# Side-chain swaps in a nanobody against a putative Se/S carrier domain

The target is a putative Se/S carrier protein-like domain-containing protein from Eubacteriales.

Target sequence: MKNYYILFANYTEGLLLHDLLKANGHKARISPTPRTIQGSVPCGMSLLVKEEDIEGVKACIEENKAVYHDIVETECLIKSDRNKFC

Starting nanobody, numbered sequentially: QVQLVESGGGLVQAGGSLRLSCAASGYTDSINEMGWFRQAPGKEREGVAAMILFINYPLYADSVKGRFTISRDKGKNTVYLQMDSLKPEDTATYYCAALLDYNYGFEFDQWGQGTQVTVSS

Computed backbone of the complex, before any changes:
Amino acid sequence: MKNYYILFANYTEGLLLHDLLKANGHKARISPTPRTIQGSVPCGMSLLVKEEDIEGVKACIEENKAVYHDIVETECLIKSDRNKFC
Amino acid sequence: QVQLVESGGGLVQAGGSLRLSCAASGYTDSINEMGWFRQAPGKEREGVAAMILFINYPLYADSVKGRFTISRDKGKNTVYLQMDSLKPEDTATYYCAALLDYNYGFEFDQWGQGTQVTVSS
Repeated sequence: MKNYYILFANYTEGLLLHDLLKANGHKARISPTPRTIQGSVPCGMSLLVKEEDIEGVKACIEENKAVYHDIVETECLIKSDRNKFC
Repeated sequence: QVQLVESGGGLVQAGGSLRLSCAASGYTDSINEMGWFRQAPGKEREGVAAMILFINYPLYADSVKGRFTISRDKGKNTVYLQMDSLKPEDTATYYCAALLDYNYGFEFDQWGQGTQVTVSS
């Protein structure tokens, strides 16, 4: 099972995309960005999207020319300790 | 484990107000969201409002926007639901719920026991 994190330069971009996706019926959860993928991105807010929803989300982003920084694919395995994000 | 304790329910006339509280205890560091759901007899449970804790951001169901306000105490894992302009259709059992940061299913998995809100006409 794979999950996708959409990264942003700032909270405004993240909240705008979240609202756009919700208005268009797409599922995305506002989530803290896992430290393993945040790197040098200054904003610790991300949108978490399931594998089954990501293609619809990408299409919505392209259609509306929504602003984001990156989309990172992660393999979602059950985590047992300090790294709780999938 | 996280424990959630609701308070503040009761009987109120239409147009009135109530304020619900939910206190979280236990392993609260893993809570990503806290929120309120409600269920009326014969109806499915529905989301009412939620607070995304790490950015202090509220979400509302369309049916309660402008009437209900979710808030939280700084430094505490307590959220409040201020319910104004109550209508008979707001009558339900209200549940506090928490979504933990490792929940893969987008579902709230920690629940309180519920508090009854009854709005008379």

All structures and changes in binding here come from prediction, not experiment.

## Round 1: glutamate in place of Asp29, glycine in place of Asn103 and Phe106

Q: The binder's Asp29 (CDR1) has no steady contact. In CDR3, Asn103 makes a backbone hydrogen bond to target Arg29, and Phe106 rests against target Arg29, Leu48 and Lys50. Can they change?

A: Predicted affinity decreases, so the start remains the working design. No reliable pose emerges; losing the ring may remove important packing.

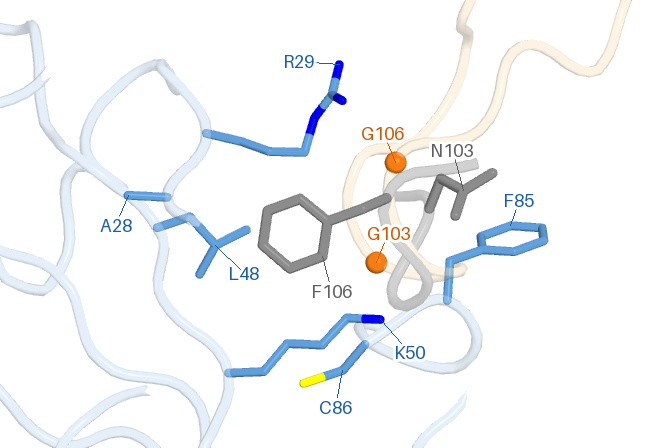
Glycine in place of Phe106 and Asn103 near target Arg29, Leu48 and Lys50, with old side chains gray, new ones orange and target residues blue. Throughout, dashed lines are the polar contacts of just the one model drawn; the text follows the consensus of the predictions, so the two can differ.

## Round 2: arginine in place of Leu100

Q: Leu100 (CDR3) only grazes target Arg29. Does a charge here matter?

A: The swap is predicted to be neutral and is not kept. Arginine finds no lasting partner.

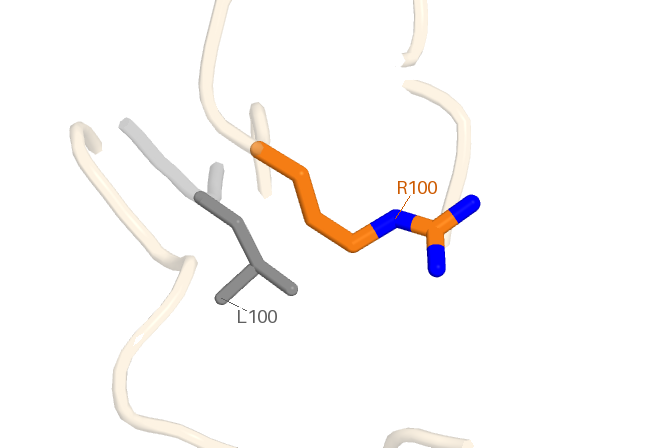
Arginine in place of Leu100, with no target residue close enough to draw.

## Round 3: glutamate in place of Asn103, leucine in place of Tyr104

Q: Asn103 bonds to target Arg29, and Tyr104 (CDR3) lies against target Cys86. What follows?

A: The pair is computed to be unfavorable and is dropped. The pose is uncertain, leaving the cause open.

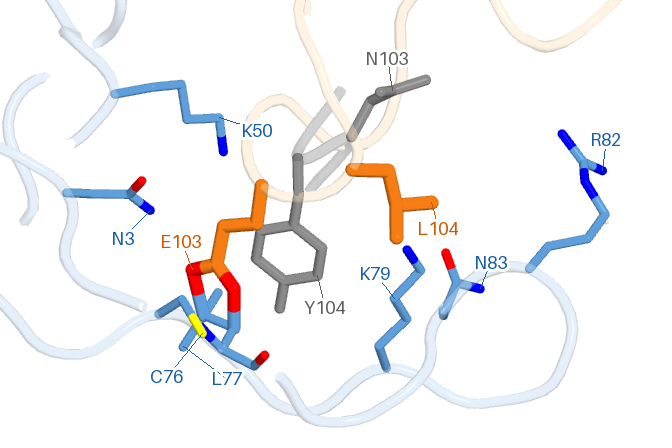
Leucine in place of Tyr104 and glutamate in place of Asn103, with target Lys50, Cys76 and Asn83.

## Round 4: asparagine in place of Phe54, leucine in place of Phe106

Q: Phe54 (CDR2) covers target Ile30, Ser31, Pro32 and Met45, while Phe106 meets target Leu48 and its neighbors. Will smaller residues serve?

A: The calculation disfavors them, and both rings stay. No dependable pose is found, perhaps because nonpolar surface is lost.

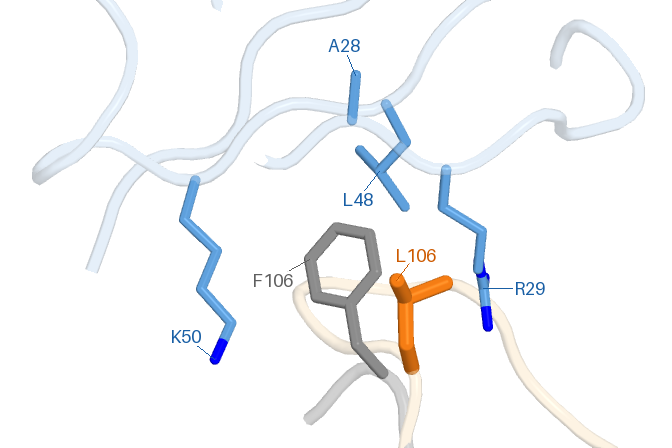
Leucine in place of Phe106, laid onto the earlier pose beside target Arg29, Leu48 and Lys50.

## Round 5: leucine in place of Phe54, phenylalanine in place of Leu59, isoleucine in place of Phe106

Q: Leu59 (CDR2) brushes target His18. What if it gains a ring while positions 54 and 106 lose theirs?

A: Predicted affinity decreases sharply, and nothing is kept. The pose is unresolved, but hydrophobicity alone may not replace those flat rings.

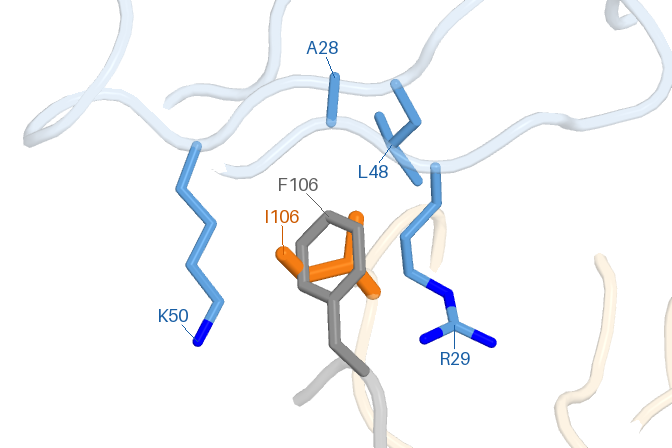
Isoleucine in place of Phe106, near target Arg29, Leu48 and Lys50.

## Round 6: threonine in place of Ser30, phenylalanine in place of Ile52

Q: Ser30 (CDR1) has no steady partner, and Ile52 (CDR2) touches target Ile30. How does extra bulk fare?

A: It is predicted to be very harmful and is discarded. No convincing pose forms; a ring at 52 may crowd the interface.

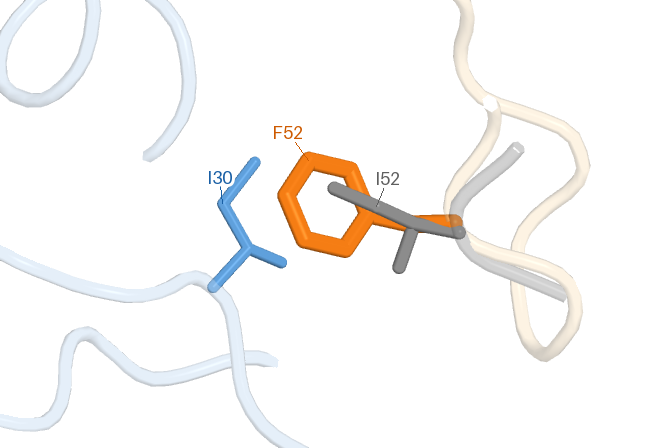
Phenylalanine in place of Ile52, beside target Ile30.

## Round 7: phenylalanine in place of Leu59, glutamate in place of Asp101

Q: Leu59 skims target His18, and Asp101 (CDR3) skims target Arg29. Do larger residues change anything?

A: They are predicted to be harmless, but are not adopted. Phe59 settles against target His18 and Glu101 makes a backbone hydrogen bond to target Arg29, so new contacts need not bring a gain.

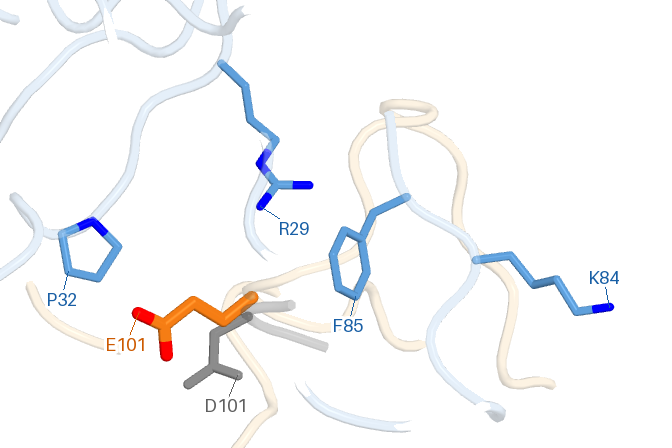
Glutamate in place of Asp101, near target Arg29, Pro32 and Lys84.

## Round 8: glutamine in place of Phe54

Q: Can an amide take over the ring's patch around target Pro32 and Met45?

A: This swap is predicted to be deleterious, and Phe54 stays. No trustworthy pose remains. Made alone, the swap suggests that this patch needs a nonpolar cover.

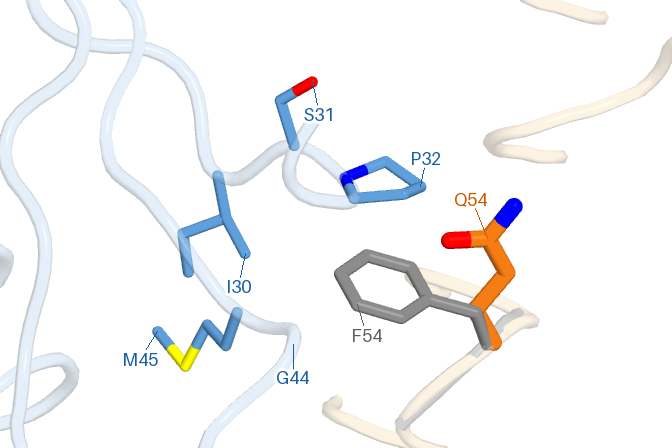
Glutamine in place of Phe54, laid onto the earlier pose by target Ile30, Pro32 and Met45.

## Round 9: tyrosine in place of Phe106

Q: Phe106 lies against target Arg29, Leu48 and Lys50. What does a hydroxyl do?

A: Predicted affinity increases, giving a new working design. Tyr106 packs against target Lys27, Ala28, Arg29, Lys50 and Asp53, and hydrogen-bonds to that aspartate and the Lys50 backbone. Binder Tyr104 picks up target Leu48. The hydroxyl probably anchors the ring at a polar rim.

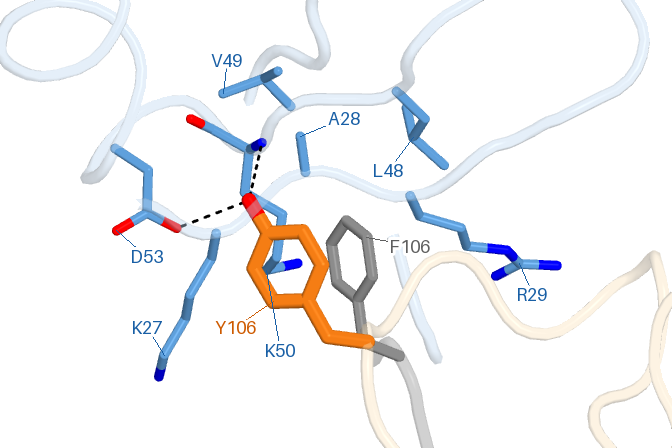
Tyrosine in place of Phe106, among target Lys27, Arg29, Lys50 and Asp53.

## Round 10: histidine in place of Tyr106

Q: Tyr106 bonds to target Lys50 and Asp53. Can another polar ring substitute?

A: Histidine is computed to be unfavorable, so tyrosine stays. Perhaps too short for those bonds, it rests on target Leu48, Val49 and Lys50 in a shifted pose. Binder Glu33 gains a salt bridge to target Arg29, but binder Leu100 and Asn103 lose their backbone bonds to it.

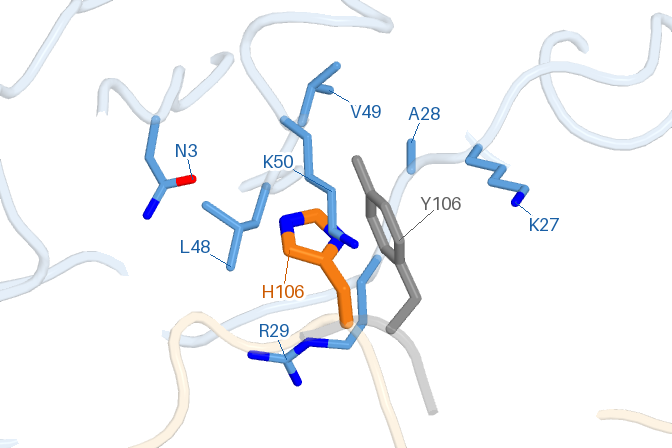
Histidine in place of Tyr106, near target Leu48, Val49 and Lys50.

## Round 11: tyrosine in place of Phe54, isoleucine in place of Leu100, proline in place of Asp101

Q: Phe54 covers target Pro32 and Met45, Leu100 makes a backbone bond to target Arg29, and Asp101 grazes that arginine. What happens?

A: The calculation strongly disfavors the set, which is dropped. The pose is uncertain; proline could distort CDR3, or the hydroxyl could suit the nonpolar patch poorly.

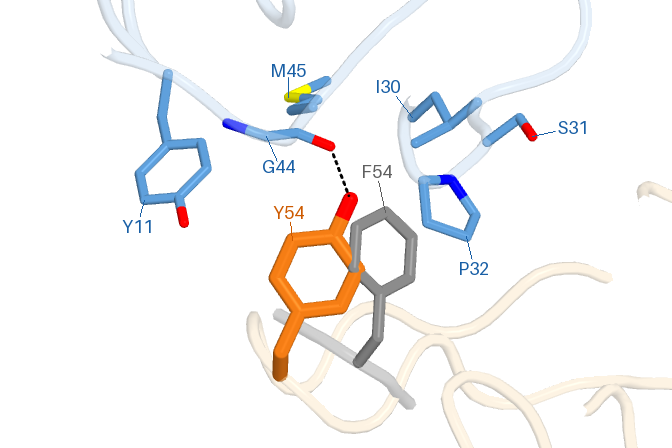
Tyrosine in place of Phe54, near target Ile30, Pro32 and Met45.

## Round 12: isoleucine in place of Leu99, leucine in place of Tyr106

Q: Leu99 (CDR3) leans on target Arg29, and Tyr106 bonds to target Lys50 and Asp53. Do these aliphatic replacements fit?

A: Predicted affinity decreases greatly, and neither is kept. No reliable pose appears. Leucine cannot supply tyrosine's side-chain hydrogen bonds, a plausible contributor.

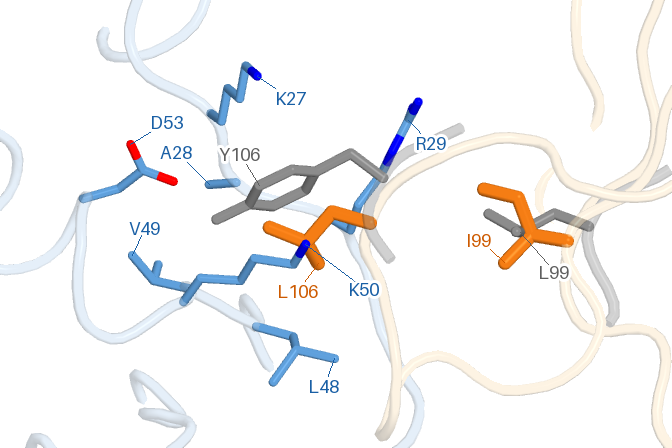
Leucine in place of Tyr106 and isoleucine in place of Leu99, by target Arg29, Lys50 and Asp53.

## Round 13: aspartate in place of Leu99, serine in place of Leu100, glutamine in place of Gly105

Q: These CDR3 residues all meet target Arg29, Leu99 by packing and the others through backbone bonds. Does polarity suit them?

A: The trio is predicted to be highly deleterious and is discarded. Without a credible pose, no swap can be singled out.

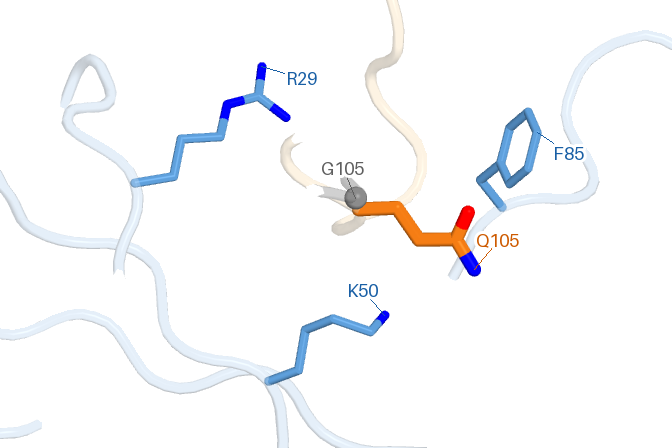
Glutamine in place of Gly105, laid onto the earlier pose near target Arg29, Lys50 and Phe85.

## Round 14: valine in place of Ile52, histidine in place of Tyr57, phenylalanine in place of Tyr102

Q: Ile52 touches target Ile30, Tyr57 (CDR2) touches target Leu15, and Tyr102 (CDR3) just reaches target Asn83. What does trimming each do?

A: It is predicted to be beneficial, and all three join the working design. Val52 and His57 keep the same partners, Phe102 grazes target Lys84, and binder Asp101 gains a backbone bond to target Arg29. The loops may seat better, though no single swap can be credited.

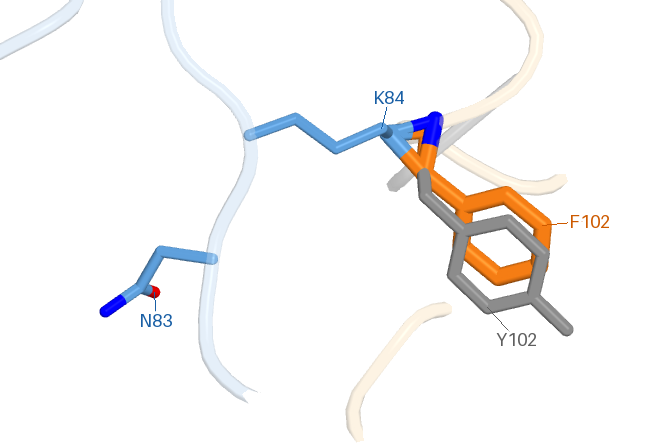
Phenylalanine in place of Tyr102, near target Asn83 and Lys84.

## Round 15: tyrosine in place of Phe54, methionine in place of Leu99, tryptophan in place of Tyr104

Q: Phe54 covers target Met45, Leu99 meets target Arg29, and Tyr104 contacts target Leu48, Cys76, Lys84 and Cys86. Is there room for more?

A: The set is computed to be very unfavorable and is left behind. Its pose is unresolved, so crowding is only a guess.

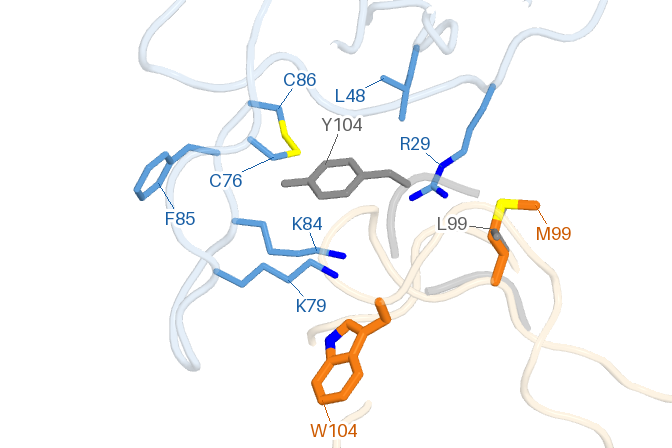
Tryptophan in place of Tyr104 and methionine in place of Leu99, laid onto the earlier pose near target Arg29, Leu48 and Cys86.

## Round 16: leucine in place of Asn32, arginine in place of His57

Q: Asn32 (CDR1) hydrogen-bonds to the backbone of target Ile30, and His57 touches target Leu15. How do these replacements fare?

A: They are predicted to be harmful and are dropped. Leu32 packs against target Pro32 and Arg57 keeps target Leu15, but binder Leu100 and Asp101 lose their backbone bonds to target Arg29. Packing apparently fails to repay the lost hydrogen bonds.

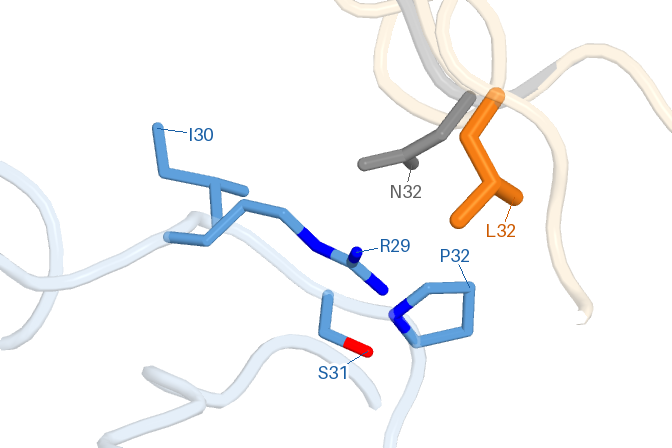
Leucine in place of Asn32, near target Ile30 and Pro32.

## Round 17: aspartate in place of Gly105

Q: Gly105 makes a backbone bond to target Arg29. Does an acidic side chain matter?

A: Predicted affinity barely changes, so glycine stays. Asp105 keeps the bond and forms a salt bridge with target Lys50, while binder Tyr104 reaches target Phe85. The cost of shedding water may cancel the attraction.

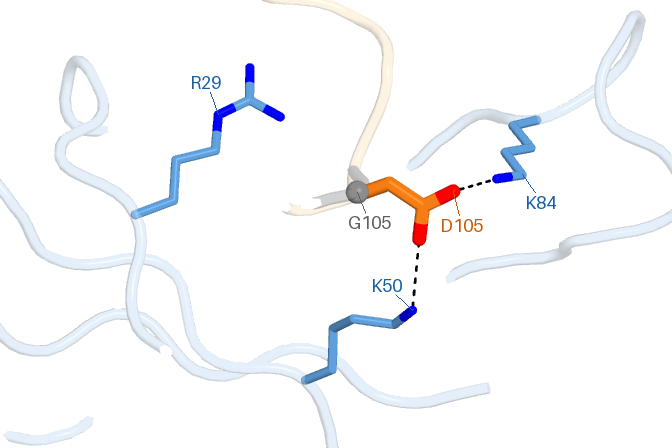
Aspartate in place of Gly105, near target Arg29 and Lys50.

## Round 18: aspartate in place of Leu99, tyrosine in place of Phe102

Q: Leu99 leans on target Arg29, and Phe102 grazes target Lys84. What do a charge and a restored hydroxyl bring?

A: Predicted affinity decreases, and neither is kept. Asp99 forms a salt bridge with target Arg29, and Tyr102 has no steady contact. Binder Asn32, Leu100 and Asp101 lose their hydrogen bonds to the target, which probably outweighs the bridge.

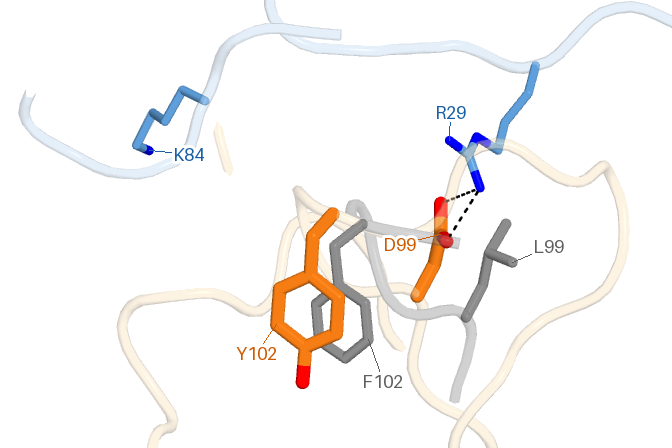
Tyrosine in place of Phe102 and aspartate in place of Leu99, with target Arg29 and Lys84.

## Round 19: leucine in place of Asp101, aspartate in place of Gly105

Q: Both old residues make backbone bonds to target Arg29. What comes of moving the charge along the loop?

A: The calculation favors the pair, and both are kept. The bonds persist, Leu101 packs against target Pro32, Asp105 forms a salt bridge with target Lys50, and binder Tyr104 bonds to the backbone of target Cys86. Since Asp105 alone was predicted to be neutral, the gain likely comes from leucine's nonpolar contact or from the combination.

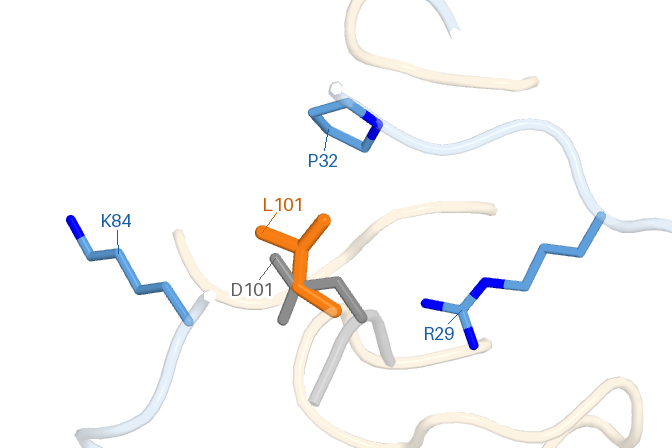
Leucine in place of Asp101, near target Arg29 and Pro32.

## The resulting design

The best design overall comes from round 19 and carries Val52, His57, Leu101, Phe102, Asp105 and Tyr106. Its modelled interface is confident, and its predicted binding is far better than the start's.

Final sequence: QVQLVESGGGLVQAGGSLRLSCAASGYTDSINEMGWFRQAPGKEREGVAAMVLFINHPLYADSVKGRFTISRDKGKNTVYLQMDSLKPEDTATYYCAALLLFNYDYEFDQWGQGTQVTVSS

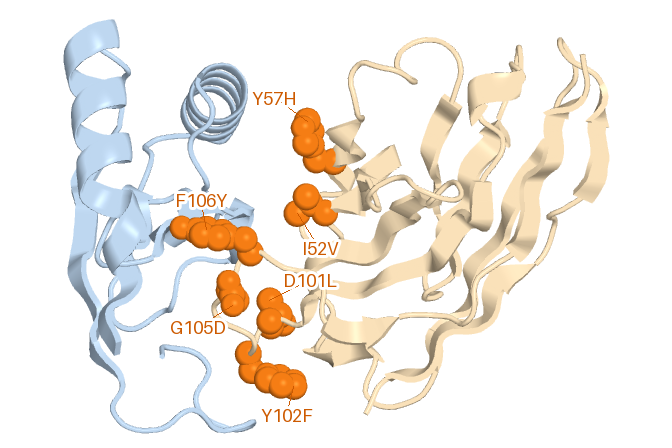
The final complex, with the target pale blue, the binder pale orange and side chains that differ from the start as orange spheres.

## What this target wants

The predictions favor a CDR3 wrapped around target Arg29, with Leu99 packing and positions 100, 101 and 105 making backbone hydrogen bonds. They favor tyrosine at 106, reaching target Lys50 and Asp53, and leucine at 101 against target Pro32, together with aspartate at 105. Binder Tyr104 holds the target's tail near Cys86.

Elsewhere, they favor phenylalanine at 54 over target Ile30, Pro32 and Met45, a compact aliphatic residue at 52, and asparagine at 32 bonding to the target backbone. Binder Ile55, His57 and Leu59 cover target Tyr11, Leu15 and His18.

The calculations argue against glutamine at 54 and histidine at 106 and, less firmly because other swaps came along, against a ring at 52, aliphatic residues at 54 or 106, and replacing Leu99. They also disfavor gaining a salt bridge at the expense of the backbone bonds to target Arg29.